Scientist: This site on a Streptomyces TetR family transcriptional regulator mixes exposed tryptophans and aliphatic side chains with charged ones. How does a small helical binder cover the greasy parts while giving the charges suitable partners?

The target sequence is MSPGAWYDHNPYGTRQVIGTVRALMRTDGLEVSLTAIARGCGTSRNFLYANWRSASALRLLALRAELAHAFGTADRTHPSDGTVRGITGHLVQVARVVRRHPTTASVARSSPAALSRAHTAVDGPLVRAAIDLISDLLHPLAPHGGLWSDPALHSRAWKILWIARPAALCPEAVGDQDREEALDRALTGLLGDLLAPWDSARQPPARDSQAPPR

The starting minibinder, 66 residues long, is MDELVEKLKELIEEAKEDAKGSEDPWPFYKPLEAVVGLLIFLKLSGKINPEQFEEVMDFIEKTFFR

Computed backbone of the complex, before any changes:
Amino acid sequence: MSPGAWYDHNPYGTRQVIGTVRALMRTDGLEVSLTAIARGCGTSRNFLYANWRSASALRLLALRAELAHAFGTADRTHPSDGTVRGITGHLVQVARVVRRHPTTASVARSSPAALSRAHTAVDGPLVRAAIDLISDLLHPLAPHGGLWSDPALHSRAWKILWIARPAALCPEAVGDQDREEALDRALTGLLGDLLAPWDSARQPPARDSQAPPR
Amino acid sequence: MDELVEKLKELIEEAKEDAKGSEDPWPFYKPLEAVVGLLIFLKLSGKINPEQFEEVMDFIEKTFFR
Repeated sequence: MSPGAWYDHNPYGTRQVIGTVRALMRTDGLEVSLTAIARGCGTSRNFLYANWRSASALRLLALRAELAHAFGTADRTHPSDGTVRGITGHLVQVARVVRRHPTTASVARSSPAALSRAHTAVDGPLVRAAIDLISDLLHPLAPHGGLWSDPALHSRAWKILWIARPAALCPEAVGDQDREEALDRALTGLLGDLLAPWDSARQPPARDSQAPPR
Repeated sequence: MDELVEKLKELIEEAKEDAKGSEDPWPFYKPLEAVVGLLIFLKLSGKINPEQFEEVMDFIEKTFFR
């Protein structure tokens, strides 16, 4: 008997609960309630409360999962090669994946009150998660001789996050090819300028330079 | 200092002042988004250069997060 088989039949495991929250948020954004999550999972509100404190905590975990998924998607389609150009292309793709995700649109449609509460309850930990993911991506650009100072790396990741937010959080552009291309081009230029001082720390691989941005 | 860069810093300081009365732990996120959006527009339209852009971004970080 395979030890993994019983895990596959546990519908209330953390991964399956978060998957349900992610699915519900595609439509309902920040309006997803603990009652709706319990119904979607086929479990009780008491079980969810006992294991996670609130709908807000579950929504945060779901948003962190979506963010990690966007970086993973970009890693498969636009892998960073540790160069400024490669990292820039990767980040532009992350922004595009986020922009096109249905959850971005549904969150944007949430009530002003829900958005205000989310920025106080969610954006802190989500912002930190994003900074960590961006920092990991920047790590290969470490100055010659090998170490980022933690403040310098954090400051660069912070600037990237805030530069990328307008391009990522623009669901109204989805389906308009010219607008999406303009957003990608603008972010590419901004990131290229921001990261240019670190380009000399790493030689680009000897490859065909006539290729357009990936 | 460029007149435009100084005006941007004034707007950033106003955004911080507007946030001081809030019970919200992150009261300046909406004004901050607006200022960063304006800064991006100015950079893309050629009104500020990359060095000026980074100077204002450093000022935002210092003002709101340090």

Colleague: Mainly with its second and third helices. Every structure here, and every gain, loss or lack of change, is estimated by computation rather than measured. Each candidate is compared with the reference, the best design up to that point.

Scientist: What happens with tryptophan in place of the binder's Leu44?

Colleague: The predicted effect is strongly negative. Leu44, on the second helix, rests against the target's Ala186 and Leu190, whereas the variant has no reliable placement. The indole may be too bulky for that spot.

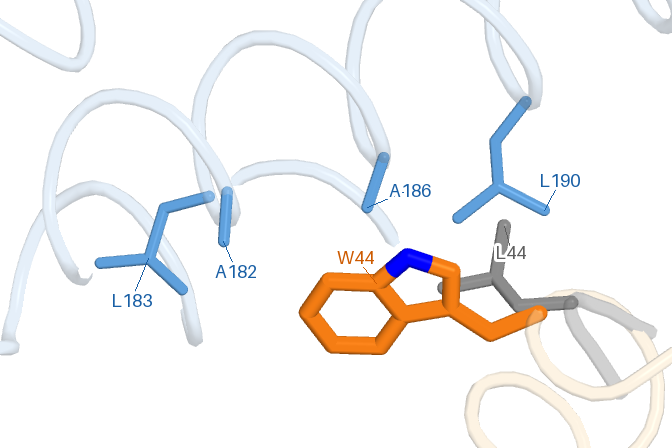
Tryptophan in place of Leu44 near the target's Ala186 and Leu190, with the old side chain gray, the new one orange and target residues blue. Dashes in these pictures mark polar contacts in a single prediction; only those that persist from model to model count as bonds in the text.

Scientist: And lysine in place of Phe65, in the binder's tail?

Colleague: That has a large positive predicted effect. Phenylalanine lies against the target's Trp158; lysine keeps that contact and adds a hydrogen bond to His154. The whole binder also shifts: its Leu32 reaches target Trp158 and its Met57 reaches Ile163, while some contacts disappear, including the salt bridge from its Glu54 to target Lys159. A flexible chain may allow better seating than a ring does. This becomes the reference.

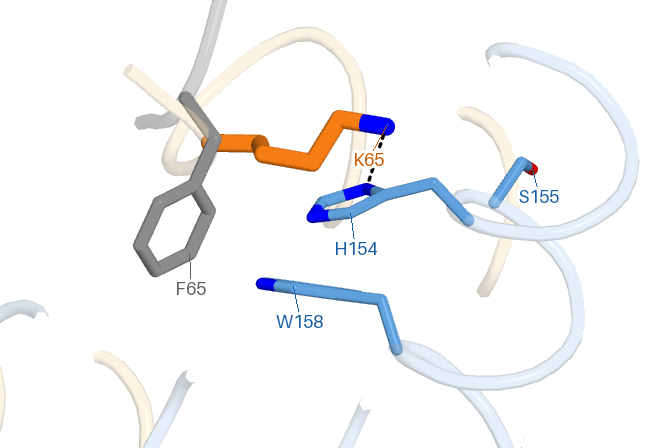
Lysine in place of Phe65, with target His154, Ser155 and Trp158.

Scientist: What about glutamate in place of Trp26?

Colleague: The prediction is sharply negative. Trp26, early in the second helix, touches the target's Ser116, and with glutamate no dependable complex emerges. Losing the ring's broad surface may matter in this particular background, though that contact alone hardly explains so large a drop.

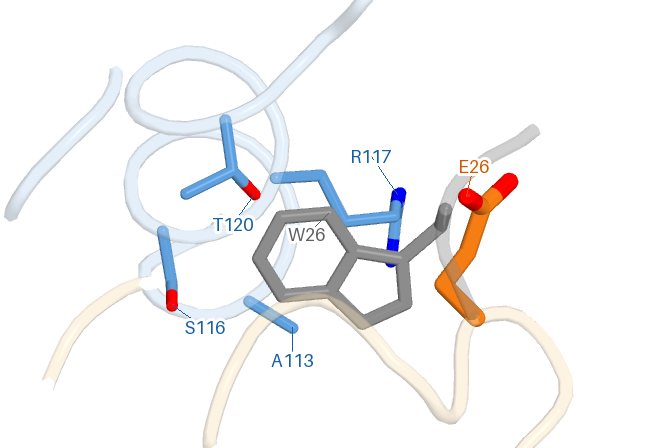
Glutamate in place of Trp26, with target Ser116, Arg117 and Thr120.

Scientist: Suppose we put isoleucine in place of Phe28, on the same helix.

Colleague: The predicted effect is negative, and large. Neither residue keeps a consistent hold on the target, so the cause is probably indirect. The binder's Tyr29 leaves target Trp162, its Leu32 leaves Trp158, and its Glu33 trades a salt bridge with Arg165 for contact with His119 and Thr120. Phenylalanine may help position the helix.

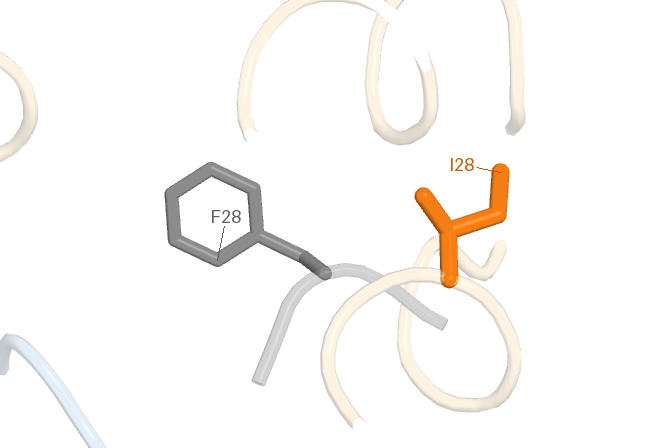
Isoleucine in place of Phe28, with the old binder laid onto the new pose and no target residue near enough to draw.

Scientist: How does valine in place of Ile60 fare?

Colleague: Its predicted effect is heavily negative. Ile60, on the third helix, leans on the target's Trp158, while the valine version lacks a credible binding arrangement. Valine is only a carbon smaller, but that reach may be needed to meet the indole or support the binder's own packing.

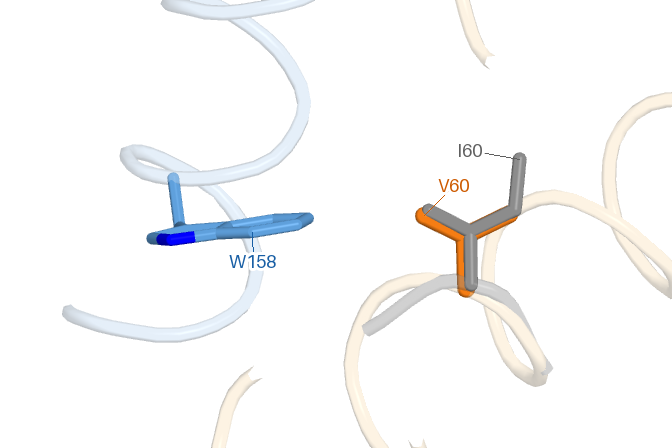
Valine in place of Ile60 beside target Trp158, with the variant laid onto the earlier design's pose.

Scientist: Take two together: phenylalanine in place of Tyr29 and aspartate in place of Glu54.

Colleague: The pair is predicted to be plainly negative. On the second helix, Phe29 retains tyrosine's contacts with target Thr120 and Trp162 and adds Arg165. On the third, Glu54 pairs with target Arg156 and touches Leu194; the shorter aspartate gives up both and pairs with Lys159. That lost reach could be costly, but the two edits cannot be separated.

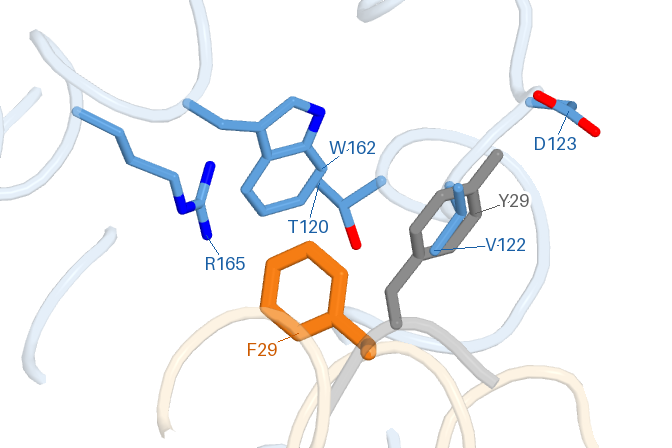
Phenylalanine in place of Tyr29, with target Thr120, Trp162 and Arg165.

Scientist: What does valine in place of Leu32 do?

Colleague: A clear negative effect is predicted. From the second helix, leucine spans the target's Trp158 and Trp162, but valine reaches only Trp162. The binder's Phe64 moves onto both rings, while its Lys65 loses His154 and Trp158 and its Met57 loses Ile163. Leucine's length seems to keep this region properly seated.

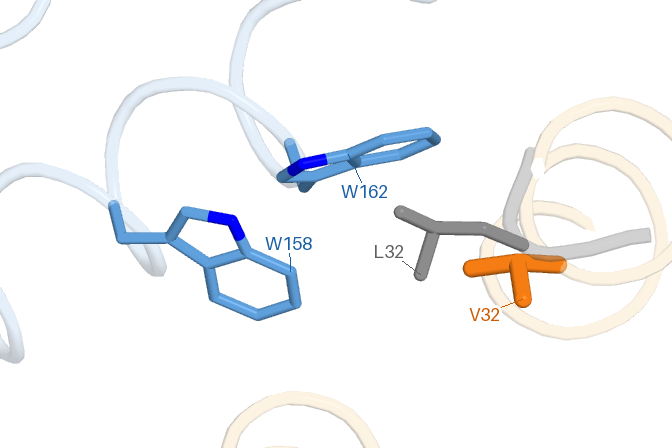
Valine in place of Leu32, with target Trp158 and Trp162.

Scientist: And leucine in place of Met57, on the third helix?

Colleague: The predicted effect is essentially neutral. Both side chains lie against the target's Lys159 and Ile163, so a nonpolar residue of similar size appears to serve equally well. The reference keeps methionine.

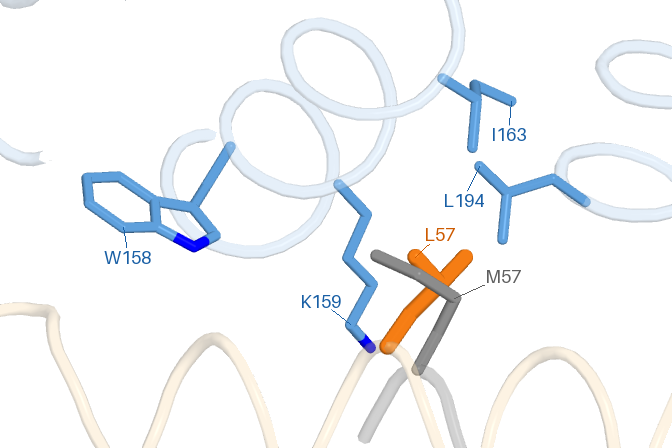
Leucine in place of Met57, with target Lys159 and Ile163.

Scientist: What if we combine tyrosine in place of Trp26 with lysine in place of Met57?

Colleague: Together they have a strongly negative predicted effect. In the reference, Trp26 touches target Ser116, and Met57 touches Lys159 and Ile163; the variant cannot be placed with confidence. Lysine would bring positive charge to a greasy spot beside another lysine, a plausible penalty, although the smaller ring at position 26 could also contribute.

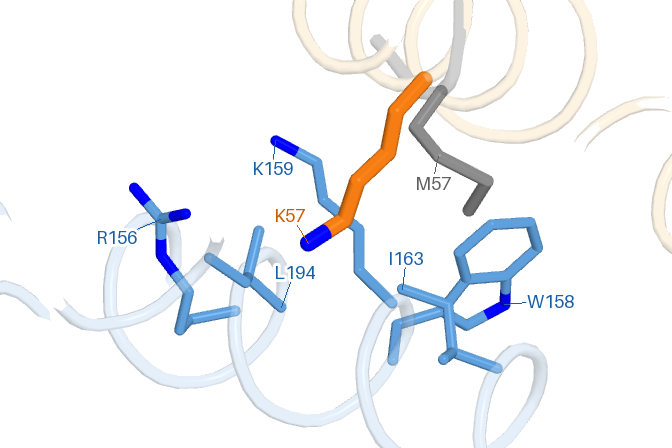
Lysine in place of Met57 near target Lys159 and Ile163, with the variant laid onto the earlier design's pose.

Scientist: How about alanine in place of Ile40?

Colleague: That comes out deeply negative in the predictions. Ile40 extends from the second helix onto the target's Ile163 and Leu190, and with alanine the binder's position becomes uncertain. A methyl group probably leaves a gap in this hydrophobic patch.

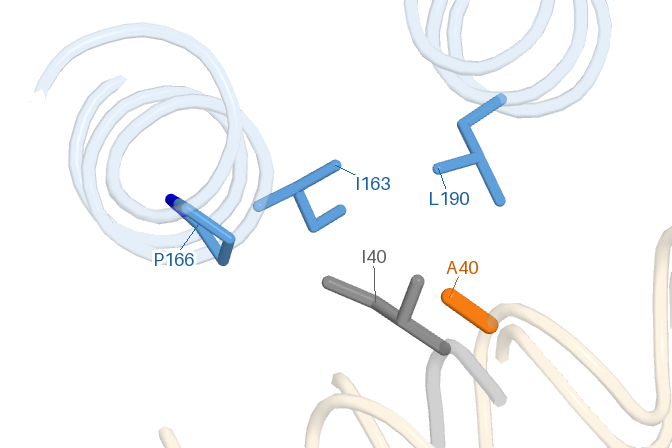
Alanine in place of Ile40 near target Ile163, Pro166 and Leu190, with the variant laid onto the earlier design's pose.

Scientist: What follows from isoleucine in place of Glu61?

Colleague: A large negative effect, as computed. From the third helix, glutamate hydrogen-bonds to the target's Ser155, forms a salt bridge with Lys159 and lies against Trp158. Isoleucine yields no trustworthy complex. It could offer nonpolar surface to the tryptophan, but neither polar interaction, which likely accounts for the loss.

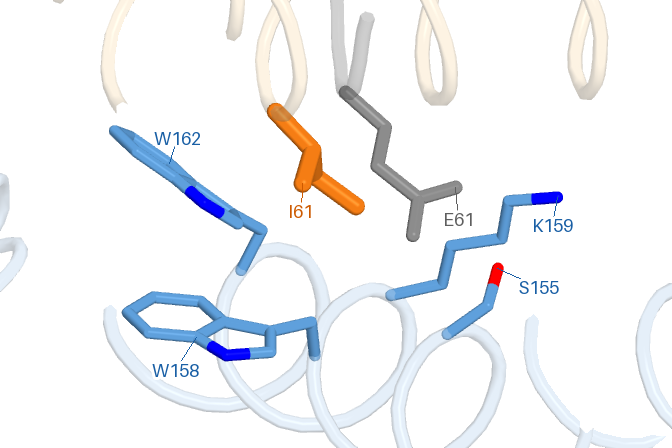
Isoleucine in place of Glu61, with target Ser155, Trp158 and Lys159.

Scientist: And leucine in place of Tyr29?

Colleague: Here the predicted effect is clearly positive. Leucine preserves tyrosine's contacts with the target's Thr120 and Trp162 and also meets Val122, in a target loop. A compact, branched side chain may fit among them better than a flat ring. Leu29 joins Lys65 in the reference.

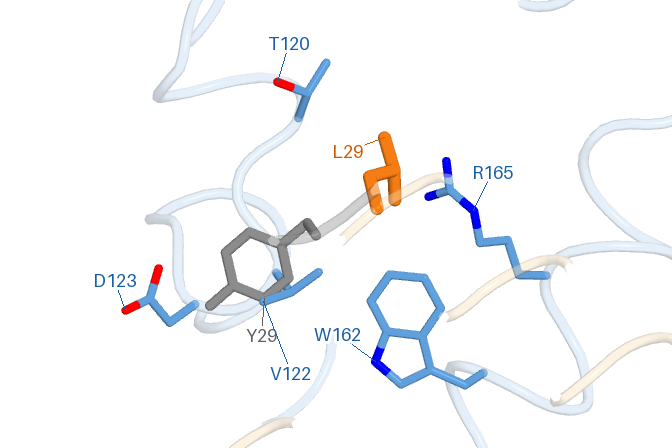
Leucine in place of Tyr29, with target Thr120, Val122 and Trp162.

Scientist: What about methionine in place of Phe53?

Colleague: The predicted effect is negative by a wide margin. Phe53, on the third helix, covers the target's Ile163 and Leu190, the patch that binder Ile40 also uses. Methionine leaves the binding arrangement unresolved. Although nonpolar, it may lack the breadth and rigidity needed there.

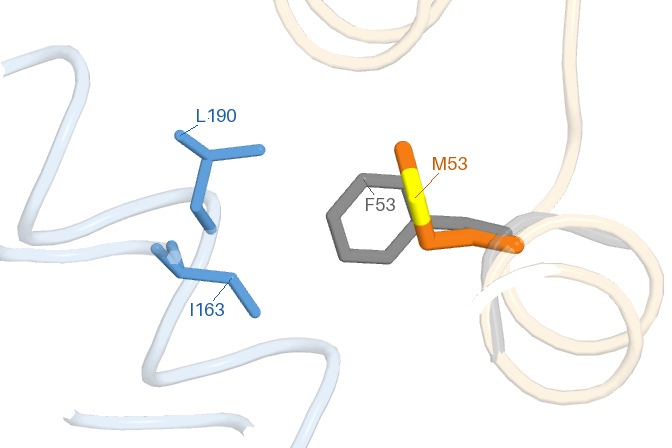
Methionine in place of Phe53 near target Ile163 and Leu190, with the variant laid onto the earlier design's pose.

Scientist: Consider alanine in place of Pro50 along with methionine in place of Lys65.

Colleague: The prediction is about neutral. Alanine, at the start of the third helix, touches target Asp193 as proline does. Methionine stays on target Trp158 but loses the hydrogen bond to His154. Elsewhere, binder Trp26 leaves target Ala121 and binder Ile60 leaves Trp158. The hydrogen bond therefore looks dispensable, unless alanine compensates. Neither edit is kept.

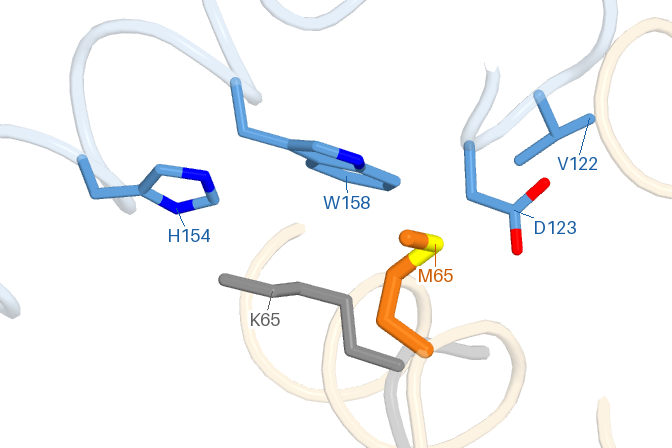
Methionine in place of Lys65, with target His154 and Trp158.

Scientist: What about glutamate in place of Trp26, now with alanine in place of Pro31?

Colleague: This combination has a plainly positive predicted effect. Trp26 by now touches the target's Ser116, Arg117 and Ala121, whereas glutamate rests on Thr120. Position 31, within the second helix, has no lasting target contact with either residue. Binder Phe28 gains target Val122, and binder Lys65 settles against His154. Both edits enter the reference.

Scientist: Why does glutamate fare differently than before?

Colleague: The background differs, with both Leu29 and Ala31 present. Proline disrupts a helix's backbone hydrogen bonding, so alanine may let this stretch sit differently and depend less on tryptophan. That is an inference, and neither edit can take the credit alone.

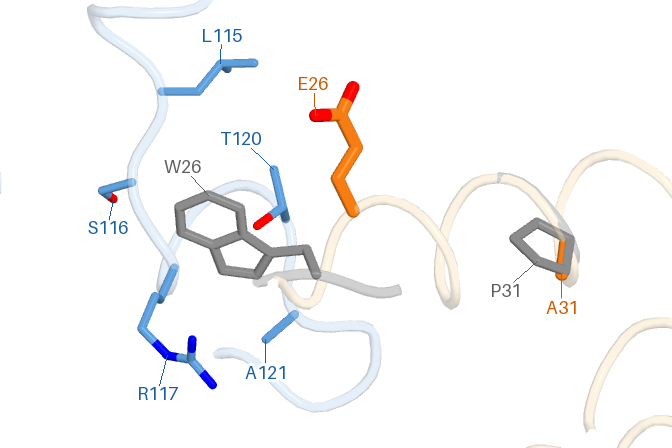
Glutamate in place of Trp26 and alanine in place of Pro31, with target Ser116, Arg117, Thr120 and Ala121.

Scientist: And asparagine in place of Val36 with tyrosine in place of Lys43?

Colleague: The predicted effect is severely negative. On the second helix, Val36 touches target Trp162, while Lys43 lies along Leu190 and forms a salt bridge with Asp193. No convincing complex appears after the edits. Asparagine puts a polar group on a greasy surface and tyrosine removes the charge pairing; either or both could be responsible.

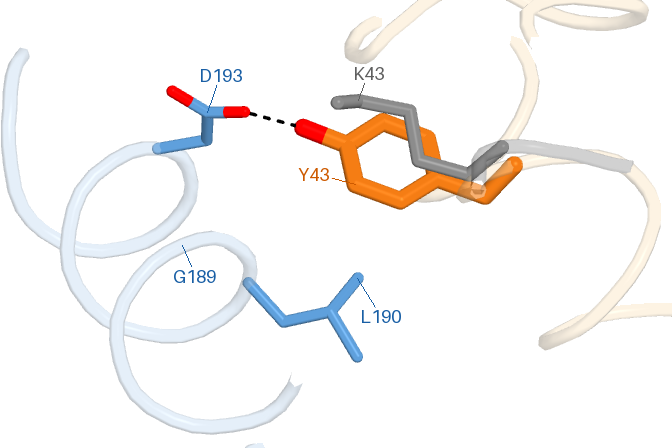
Tyrosine in place of Lys43, with target Gly189, Leu190 and Asp193.

Scientist: Which design is best overall?

Colleague: The one carrying Glu26, Leu29, Ala31 and Lys65. It is predicted to be far better than the start, with a confidently modelled interface.

Its sequence is MDELVEKLKELIEEAKEDAKGSEDPEPFLKALEAVVGLLIFLKLSGKINPEQFEEVMDFIEKTFKR

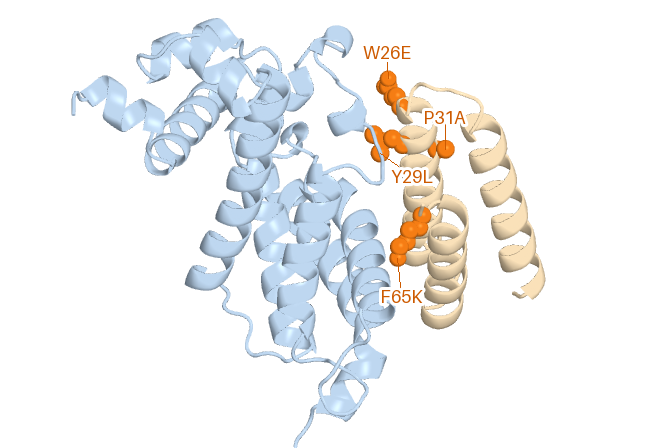
The final complex, with the target pale blue, the binder pale orange and side chains that differ from the start as orange spheres.

Scientist: So what does this target want from a binder?

Colleague: The predictions favor closely fitted nonpolar side chains in two areas. The binder's Leu29, Leu32, Val36 and Ile60 cover the target's Trp158, Trp162 and nearby Val122. Its Ile40, Leu44 and Phe53 cover the patch formed by target Ile163, Ala186 and Leu190, with methionine or leucine at position 57 alongside.

Around these, they favor complementary charges: binder Glu33 for target Arg165, Lys43 for Asp193, Glu54 for Arg156, and Asp58 and Glu61 for Lys159. Binder position 65 appears to prefer a long, flexible chain against target Trp158, and Glu26 is favored only in the company of Leu29 and Ala31.

They argue against shortening binder positions 32, 40 or 60, putting a bulky ring at 44, giving up the phenylalanines at 28 or 53, and replacing the acid at 61 with a hydrophobic side chain.